The starting design is an antibody Fv modelled against a CS domain from Cyclophyllidea, where it sits across several strands and their neighbouring loops. Nothing here was measured: all structures and effects on binding are computed predictions.

Target sequence: MASSSSSYTPPYAFISTENDIEYTIQIPDLKIVKKLFGPNLSDNGKIDCEIMETGFKFNFIGSKDLTGKNYTLFVSNFPSKINPCKSSWKPRNGAVDVRLRVSDNPKEVEAKLREERLIEEPEPTE

Starting design: VH: QVQLQESGAELVRPGASVKLSCKASGYTITDDDINWVKQRPGQGLEWIGNIDLDDGETNYNQKFKDKATLTVDKSSNTAYIQLSSPTSEDSAVYYCTRQVNGVYYWGQGTTLTVSA VL: DIQLTQSPALMSASPGEKVTMTCSASSSGVIMYWYQQKPRSSPKPWIYLTSRLASGVPARFSGSGSGTSYSLTISSMEAEDAATYYCQQEVFRHWTFGGGTKLELK

Co-folded model of the target and the binder:
């Protein structure tokens, strides 16, 4: 059987900083290979992260020791306009960090994110 | 396993700049972040900040942004913390940490004493 | 930004007793780490990613939690478990520590 078509919500957390909303998405056992040239690459899966003015889409398809461990986090209807050009994401062992530059006060944006449940979240992943 | 070799205990006068080191040893394909943590006698743990050993990217606790400067020498795999204008409030044990496979391992700590 | 409150600050347990200590976060959805520290020693990794035991940690320890409430549990107290336990969270490489729970042998 090919890997499962189902996808899980990864564990994640977020905070506000001076100019940004910052997410950490946990991908247990994710391994990043340090390269002498070019960006670091995931050894055991494929990471896709698209940052938009309205939110971001995160997708992970596991391979090797993470085969069948697929994660999706779609954040839509974000309560502030995001500037994709000043936003970024970076993987590290066990996690992916996403930095979103927001147009409004980040502390107020964080409060809305925690209060209003504007983000659809599937069941927590284990 | 991960090895962290920290500089030895320091006794300094107020205002004399001090620089502590933390050398990471052992090759791994895991995360290269070094986190620094302060613990005053009989007190809890305070995060100072971290630095990526590869590219030198830093993150600071706002409380320490004007006190501590984190640097790295990649050729020796050594991270440094420099404390500007030390006062008695800076007397503490300073730990460095390194992440391996999601787990943070701690050095033995460096005791800094700032005397009058 | 995120504050961690550990409870209780001080507790005692006899050998064989079940021990539970808590770490409350000011914001939901954190990822919790726990450390054990004995006098004159550096903290040792104990629990990571909320529920995983670090290498060498006895199976009598467990970690759990979600939302704002997290706990470290010892199913049966042993003398060597007397120590101070700190919780720590990490978001975007930024850390926060709780104030610690000192566990004493009764």
């Amino acid at each position: 059987m090919a890997s499962s078509s189902s996808s899980y919500t990864p564990p994640y957390a977020f905070i506000s900083t001076e100019n940004d909303i910052e997410y950490t998405i946990q991908i247990p056992d994710l391994k990043i290979v340090k390269k002498l040239f070019g960006p670091n690459l995931s050894d055991n899966g494929k990471i896709d992260c698209e940052i938009m003015e309205t939110g971001f889409k995160f997708n992970f398809i596991g391979s090797k020791d993470l085969t069948g461990k697929n994660y999706t986090l779609f954040v839509s209807n974000f309560p502030s306009k995001i500037n994709p050009c000043k936003s970024s994401w970076k993987p590290r062992n066990g996690a992916v960090d996403v930095r979103l530059r927001v147009s409004d006060n980040p502390k107020e944006v964080e409060a809305k994110l925690r209060e209003e449940r504007l983000i659809e979240e599937p069941e927590p992943t284990e | 396993q991960v090895q962290l070799q920290e500089s030895g205990a320091e006794l300094v006068r107020p205002g004399a700049s001090v620089k502590l080191s933390c050398k990471a040893s052992g090759y791994t394909i895991t995360d290269d972040d070094i986190n620094w943590v302060k613990q005053r006698p009989g007190q809890g743990l305070e995060w100072i900040g971290n630095i990526d050993l590869d590219d030198g990217e830093t993150n600071y606790n706002q409380k320490f942004k004007d006190k501590a400067t984190l640097t790295v020498d990649k050729s020796s795999n050594t991270a440094y913390i420099q404390l500007s204008s030390p006062t008695s409030e800076d007397s503490a044990v300073y730990y460095c940490t390194r992440q391996v496979n999601g787990v943070y391992y701690w050095g033995q700590g460096t005791t800094l004493t700032v005397s009058a | 930004d995120i504050q961690l409150t550990q409870s209780p600050a001080l507790m005692s347990a006899s050998p064989g007793e079940k021990v539970t200590m808590t770490c409350s976060a000011s914001s939901s959805g954190v990822i919790m780490y726990w450390y054990q520290q004995k006098p004159r020693s550096s903290p040792k990794p104990w629990i990571y990613l909320t529920s995983r035991l670090a290498s060498g940690v006895p199976a009598r320890f467990s970690g759990s939690g979600s939302g704002t409430s997290y706990s470290l549990t010892i199913s049966s107290m042993e003398a060597e478990d007397a120590a101070t336990y700190y919780c720590q969270q990490e978001v975007f490489r930024h850390w926060t520590f709780g104030g610690g729970t000192k566990l004493e042998l009764k």

Binder residues carry the prefix H: (heavy chain) or L: (light chain), and target residues carry none. Numbering runs sequentially along each chain and follows no antibody scheme.

In CDR-L3, L:Val91 rests on Ala13, Phe14 and Ile15, and L:Glu90 forms a salt bridge with Arg92. L:Phe92 lies against Glu22, Asp97, Val98 and Arg99, with a backbone hydrogen bond to Thr24. CDR-L1 reaches Gln26 and Arg114, while L:Arg52 in CDR-L2 pairs with Asp29. Aspartates in CDR-H2 meet Lys34 and Lys90. Each design is compared with the parent sequence, the best one up to that point.

## Design 1: L:Ser27 and L:Phe92

Under the mutations L:serine 27 to glycine and L:phenylalanine 92 to aspartate, predicted affinity goes down sharply. In the parent, the serine leans on Arg114 and the phenyl ring lies between Glu22 and Asp97. The variant has no reliable pose. A carboxylate probably suits those acidic neighbours poorly, but the effects of the mutations cannot be separated. Neither is kept.

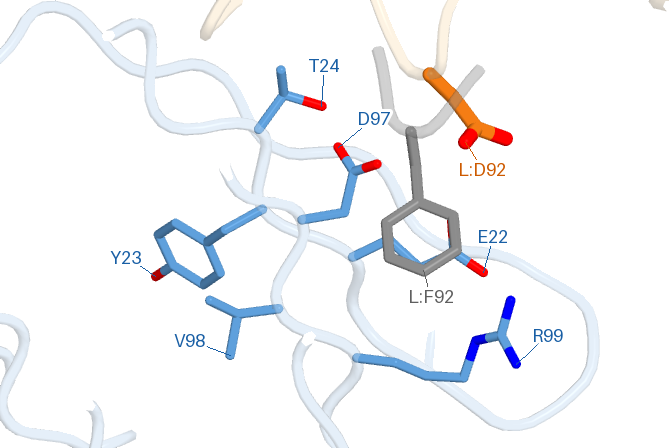
L:phenylalanine 92 (gray) to aspartate (orange), with target residues in blue, including Glu22, Asp97 and Arg99. Throughout, dashed lines are the polar contacts of just the one model drawn; the description keeps to bonds found in a majority of the models.

## Design 2: L:Tyr33

When it comes to L:tyrosine 33 to leucine, predicted binding stays about where it was. This CDR-L1 tyrosine only grazes Gln26, and leucine makes no lasting contact. The salt bridge from H:Asp52 to Lys90 also disappears, suggesting that neither interaction matters much. The parent sequence is retained.

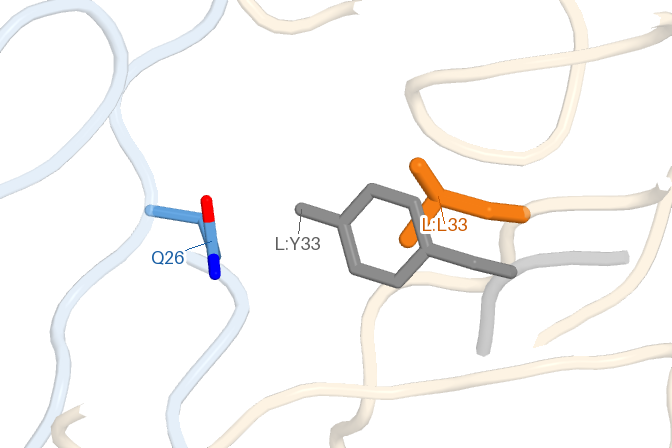
L:tyrosine 33 to leucine, with target Gln26.

## Design 3: L:Phe92

The L:phenylalanine 92 to histidine variant is predicted to be a weaker binder than the parent sequence. It cannot be placed on the target with confidence, so its contacts are unknown. A smaller, more polar ring may cover the surface around Val98 less well. Phenylalanine stays.

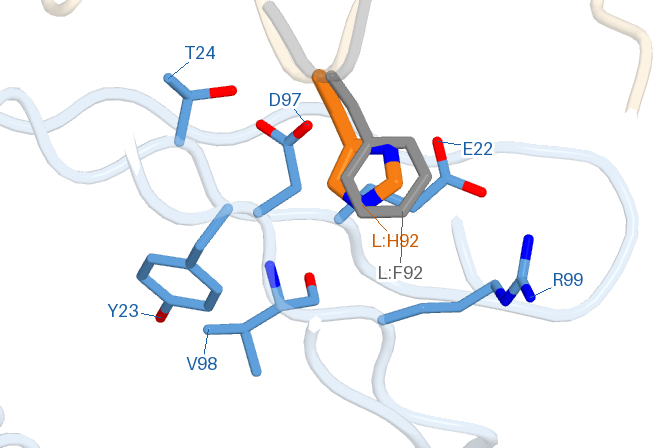
L:phenylalanine 92 to histidine, with target Glu22, Thr24, Asp97, Val98 and Arg99.

## Design 4: L:Val91

The binder bearing L:valine 91 to glutamate falls far short of the parent sequence in predicted binding. Valine sits on the nonpolar strand segment Ala13, Phe14 and Ile15, and no dependable pose emerges with glutamate. Burying a charge there would likely cost hydration without supplying a partner. The mutation is dropped.

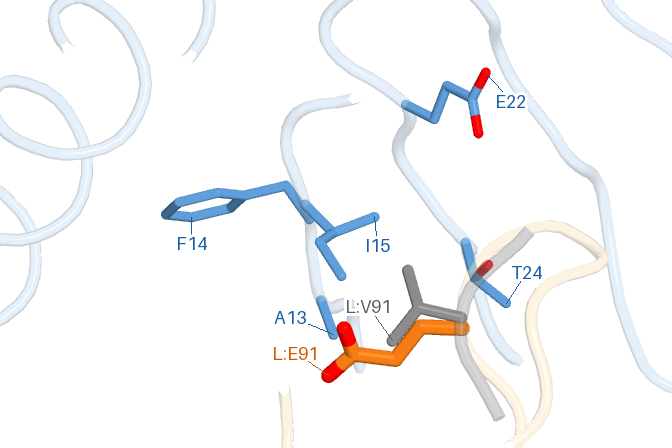
L:valine 91 to glutamate, with target Ala13, Phe14 and Ile15.

## Design 5: L:His94

Under L:histidine 94 to lysine, computed affinity goes up. This CDR-L3 histidine hardly reaches Glu22, whereas the longer, positively charged lysine forms a salt bridge with it. That pairing plausibly explains the gain, which comes despite loss of the bridge from H:Asp52 to Lys90. This design becomes the parent sequence.

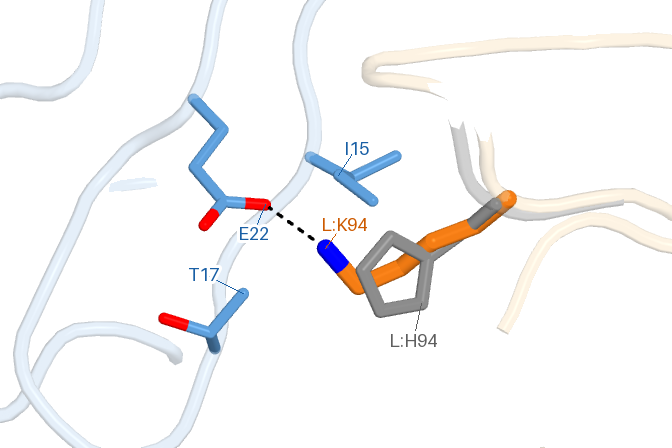
L:histidine 94 to lysine, with target Ile15, Thr17 and Glu22.

## Design 6: L:Gly29 and L:Phe92

With L:glycine 29 to valine and L:phenylalanine 92 to glutamate, predicted binding gets much worse. The CDR-L1 glycine only brushes Tyr12 and Ala13, while the ring lies against Glu22, Asp97, Val98 and Arg99. No trustworthy pose results. An acid among acids is again a plausible cause, although this design alone cannot apportion the loss. Both mutations are discarded.

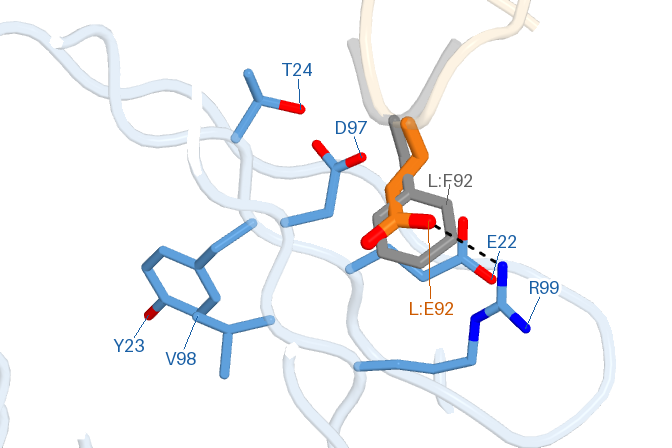
L:phenylalanine 92 to glutamate, with target Glu22, Asp97, Val98 and Arg99.

## Design 7: L:Val91

Built from the parent sequence, the L:valine 91 to isoleucine variant is predicted to be the stronger binder. Isoleucine keeps the contacts with Ala13 and Ile15, though not with Phe14 in this model. Its extra carbon may fill the nonpolar patch more snugly, a reading that also fits the result with glutamate, but no new contact accounts for the gain. The mutation is carried forward.

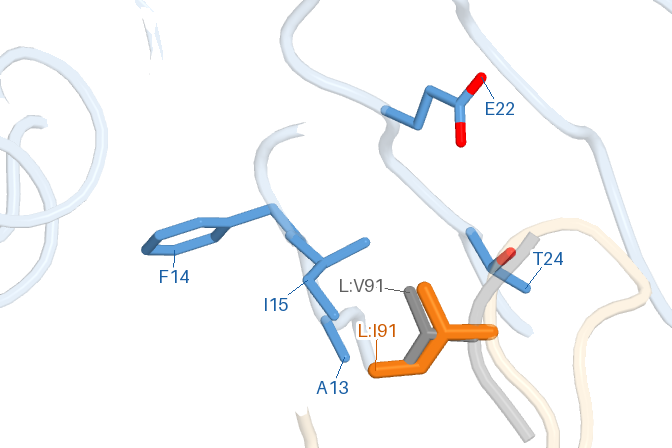
L:valine 91 to isoleucine, with target Ala13, Phe14 and Ile15.

## Design 8: L:Glu90

The binder bearing L:glutamate 90 to aspartate outperforms the parent sequence in the predictions. Either acid forms the salt bridge with Arg92. New hydrogen bonds appear elsewhere, from H:Gln99 to Asn93 and, through the backbone, from H:Asp31 to Lys34. The shorter side chain may let the heavy chain settle closer to these target loops. Aspartate is adopted.

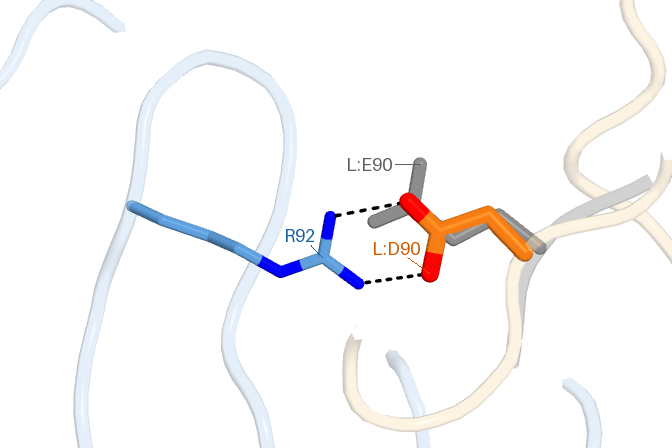
L:glutamate 90 to aspartate, with target Arg92.

## Design 9: L:Arg52

Under L:arginine 52 to asparagine, modelled affinity drops steeply. Arginine forms a salt bridge with Asp29 in a target loop, while the short, neutral asparagine holds no stable contact. Hydrogen bonds from H:Thr30 and H:Gln99 to Asn93, and from H:Asp31 to Lys34, vanish too. The bridge may therefore help to position the whole Fv. Arginine stays.

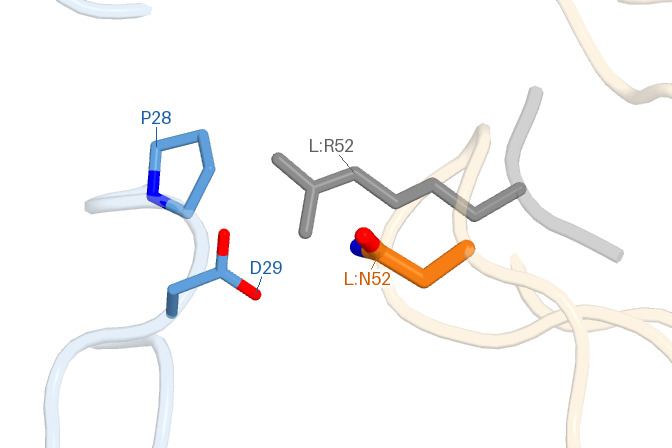
L:arginine 52 to asparagine, with target Pro28 and Asp29.

## Design 10: L:Arg52

As for L:arginine 52 to lysine, predicted binding gets worse. Lysine keeps the charge but loses the salt bridge, merely skimming Pro28 and Asp29. L:Ser28 gains a backbone hydrogen bond to Arg114, and H:Gln99 loses its bond to Asn93. The penalty is smaller than with asparagine, so charge probably helps, but arginine's reach and broad guanidinium group seem to matter as well. The parent sequence is unchanged.

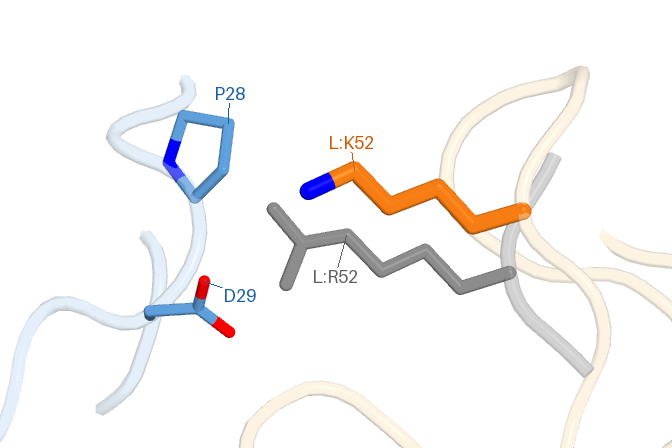
L:arginine 52 to lysine, with target Pro28 and Asp29.

## Design 11: L:Phe92

The L:phenylalanine 92 to histidine variant, now built from the current parent sequence, is predicted to be the weaker binder. Histidine retains the contacts with Glu22, Asp97 and Arg99 and the backbone bond to Thr24, but no longer meets Val98. L:Lys94 comes close to the like-charged Arg99, and the bonds from H:Asp31 to Lys34 and H:Gln99 to Asn93 are lost. Nonpolar contact with Val98 may be part of the phenyl ring's advantage. The mutation is not kept.

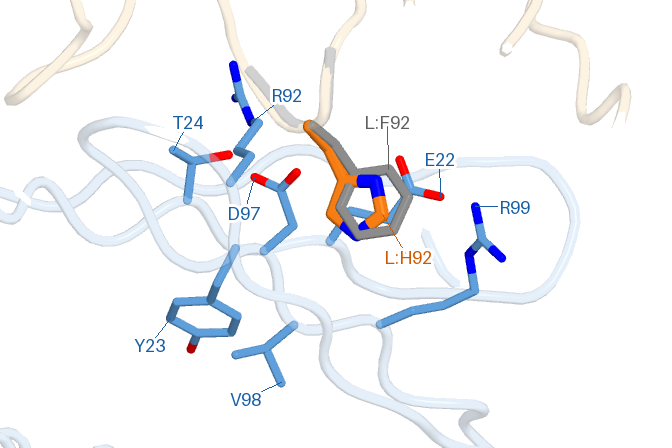
L:phenylalanine 92 to histidine, with target Glu22, Thr24, Arg92, Asp97, Val98 and Arg99.

## Design 12: L:Ile31 and L:Thr50

The binder bearing L:isoleucine 31 to leucine and L:threonine 50 to alanine is predicted to outperform the parent sequence. In CDR-L1, leucine rests on Thr24 and Gln26 just as isoleucine does. In CDR-L2, neither threonine nor alanine steadily touches the target. L:Lys94 approaches Arg99 here too, so that proximity appears tolerable. The contacts do not explain the gain, and neither mutation can be credited alone. Both are carried forward.

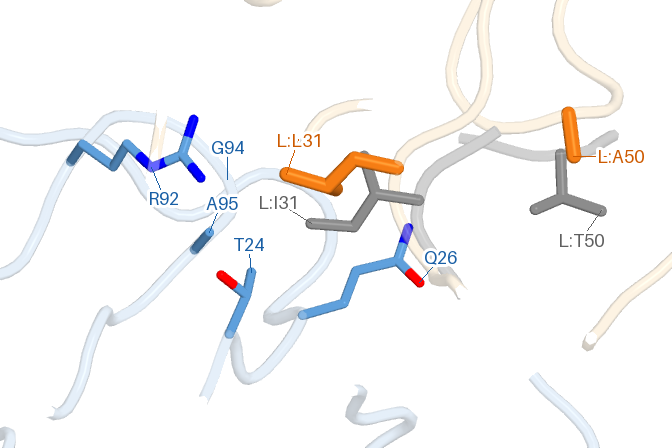
L:isoleucine 31 to leucine and L:threonine 50 to alanine, with target Thr24, Gln26 and Arg92.

## Design 13: H:Tyr104

Under H:tyrosine 104 to histidine, predicted affinity holds roughly steady. This CDR-H3 tyrosine makes only glancing contact with Arg92, and histidine makes none that persists. The backbone bond from H:Asp31 to Lys34 is lost without evident cost. The position appears peripheral, and tyrosine is retained.

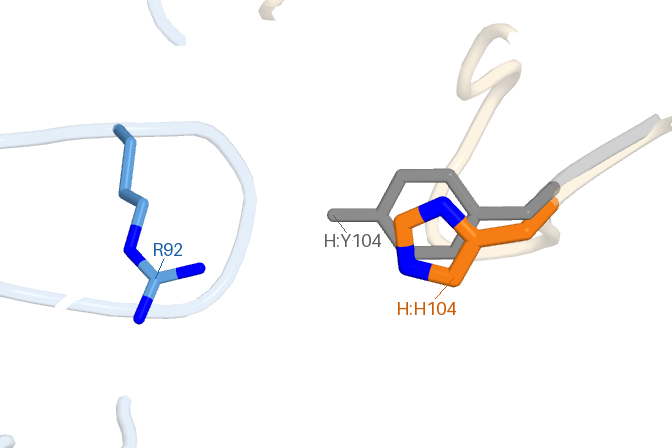
H:tyrosine 104 to histidine, with target Arg92.

## Design 14: L:Gly29

When it comes to L:glycine 29 to valine alone, computed binding gets better. Both residues only brush Ala13, so direct contact offers no explanation. H:Asp31 and H:Asp54 lose their interactions with Lys34, while L:Arg93 is no longer near the like-charged Lys90. Relief of that repulsion, or a stiffer CDR-L1, may contribute. The result points to glutamate as the liability in design 6, although the parent differs. Valine is adopted.

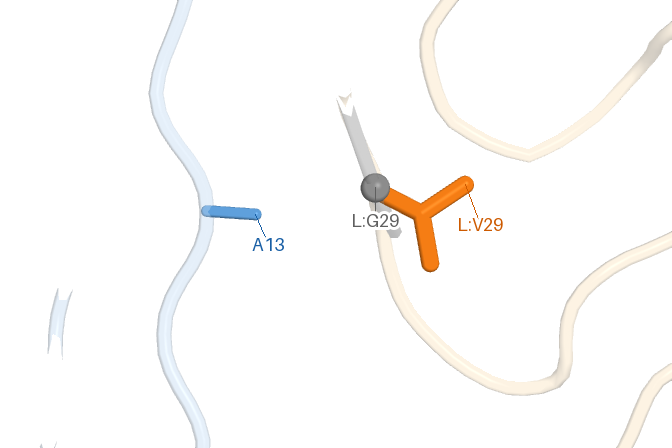
L:glycine 29 to valine, with target Ala13.

## Design 15: H:Tyr104

Built from the updated parent sequence, the H:tyrosine 104 to histidine variant is predicted to bind neither clearly more strongly nor more weakly. The faint contact with Arg92 again disappears, with no other change in contacts, which supports a minor role for this side chain. The parent sequence stands.

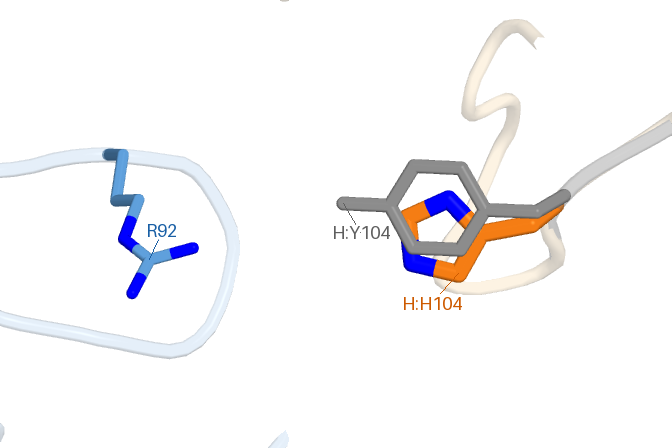
H:tyrosine 104 to histidine, shown with target Arg92.

## The resulting design

The best overall is design 14, which is predicted to bind far better than the start and has a confidently modelled interface.

Final sequence: VH: QVQLQESGAELVRPGASVKLSCKASGYTITDDDINWVKQRPGQGLEWIGNIDLDDGETNYNQKFKDKATLTVDKSSNTAYIQLSSPTSEDSAVYYCTRQVNGVYYWGQGTTLTVSA VL: DIQLTQSPALMSASPGEKVTMTCSASSSVVLMYWYQQKPRSSPKPWIYLASRLASGVPARFSGSGSGTSYSLTISSMEAEDAATYYCQQDIFRKWTFGGGTKLELK

It carries L:glycine 29 to valine, L:isoleucine 31 to leucine, L:threonine 50 to alanine, L:glutamate 90 to aspartate, L:valine 91 to isoleucine and L:histidine 94 to lysine. The heavy chain is unchanged in sequence, but now meets Asn93 through H:Thr30 and H:Asp31, and Lys34 through H:Asp32.

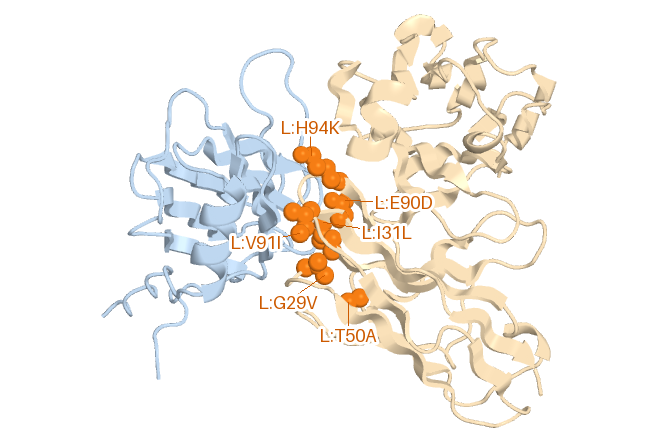
The final complex, with the target in pale blue, the binder in pale orange and side chains that differ from the start as orange spheres.

## What the target wants

The predictions favor an interface centred on nonpolar residues in CDR-L3: isoleucine at L:91 over Ala13, Phe14 and Ile15, and phenylalanine at L:92 reaching Val98. Around them, they favor complementary charges of suitable length: aspartate at L:90 for Arg92, lysine at L:94 for Glu22, and arginine at L:52 for Asp29. Valine at L:29 also helps, as does leucine at L:31 combined with alanine at L:50, for less clear reasons. L:33 and H:104 appear indifferent to the replacements tried.

The changes to avoid, by these predictions, are an acid at L:91 and probably at L:92, histidine in place of L:Phe92, and replacement of L:Arg52, even by lysine.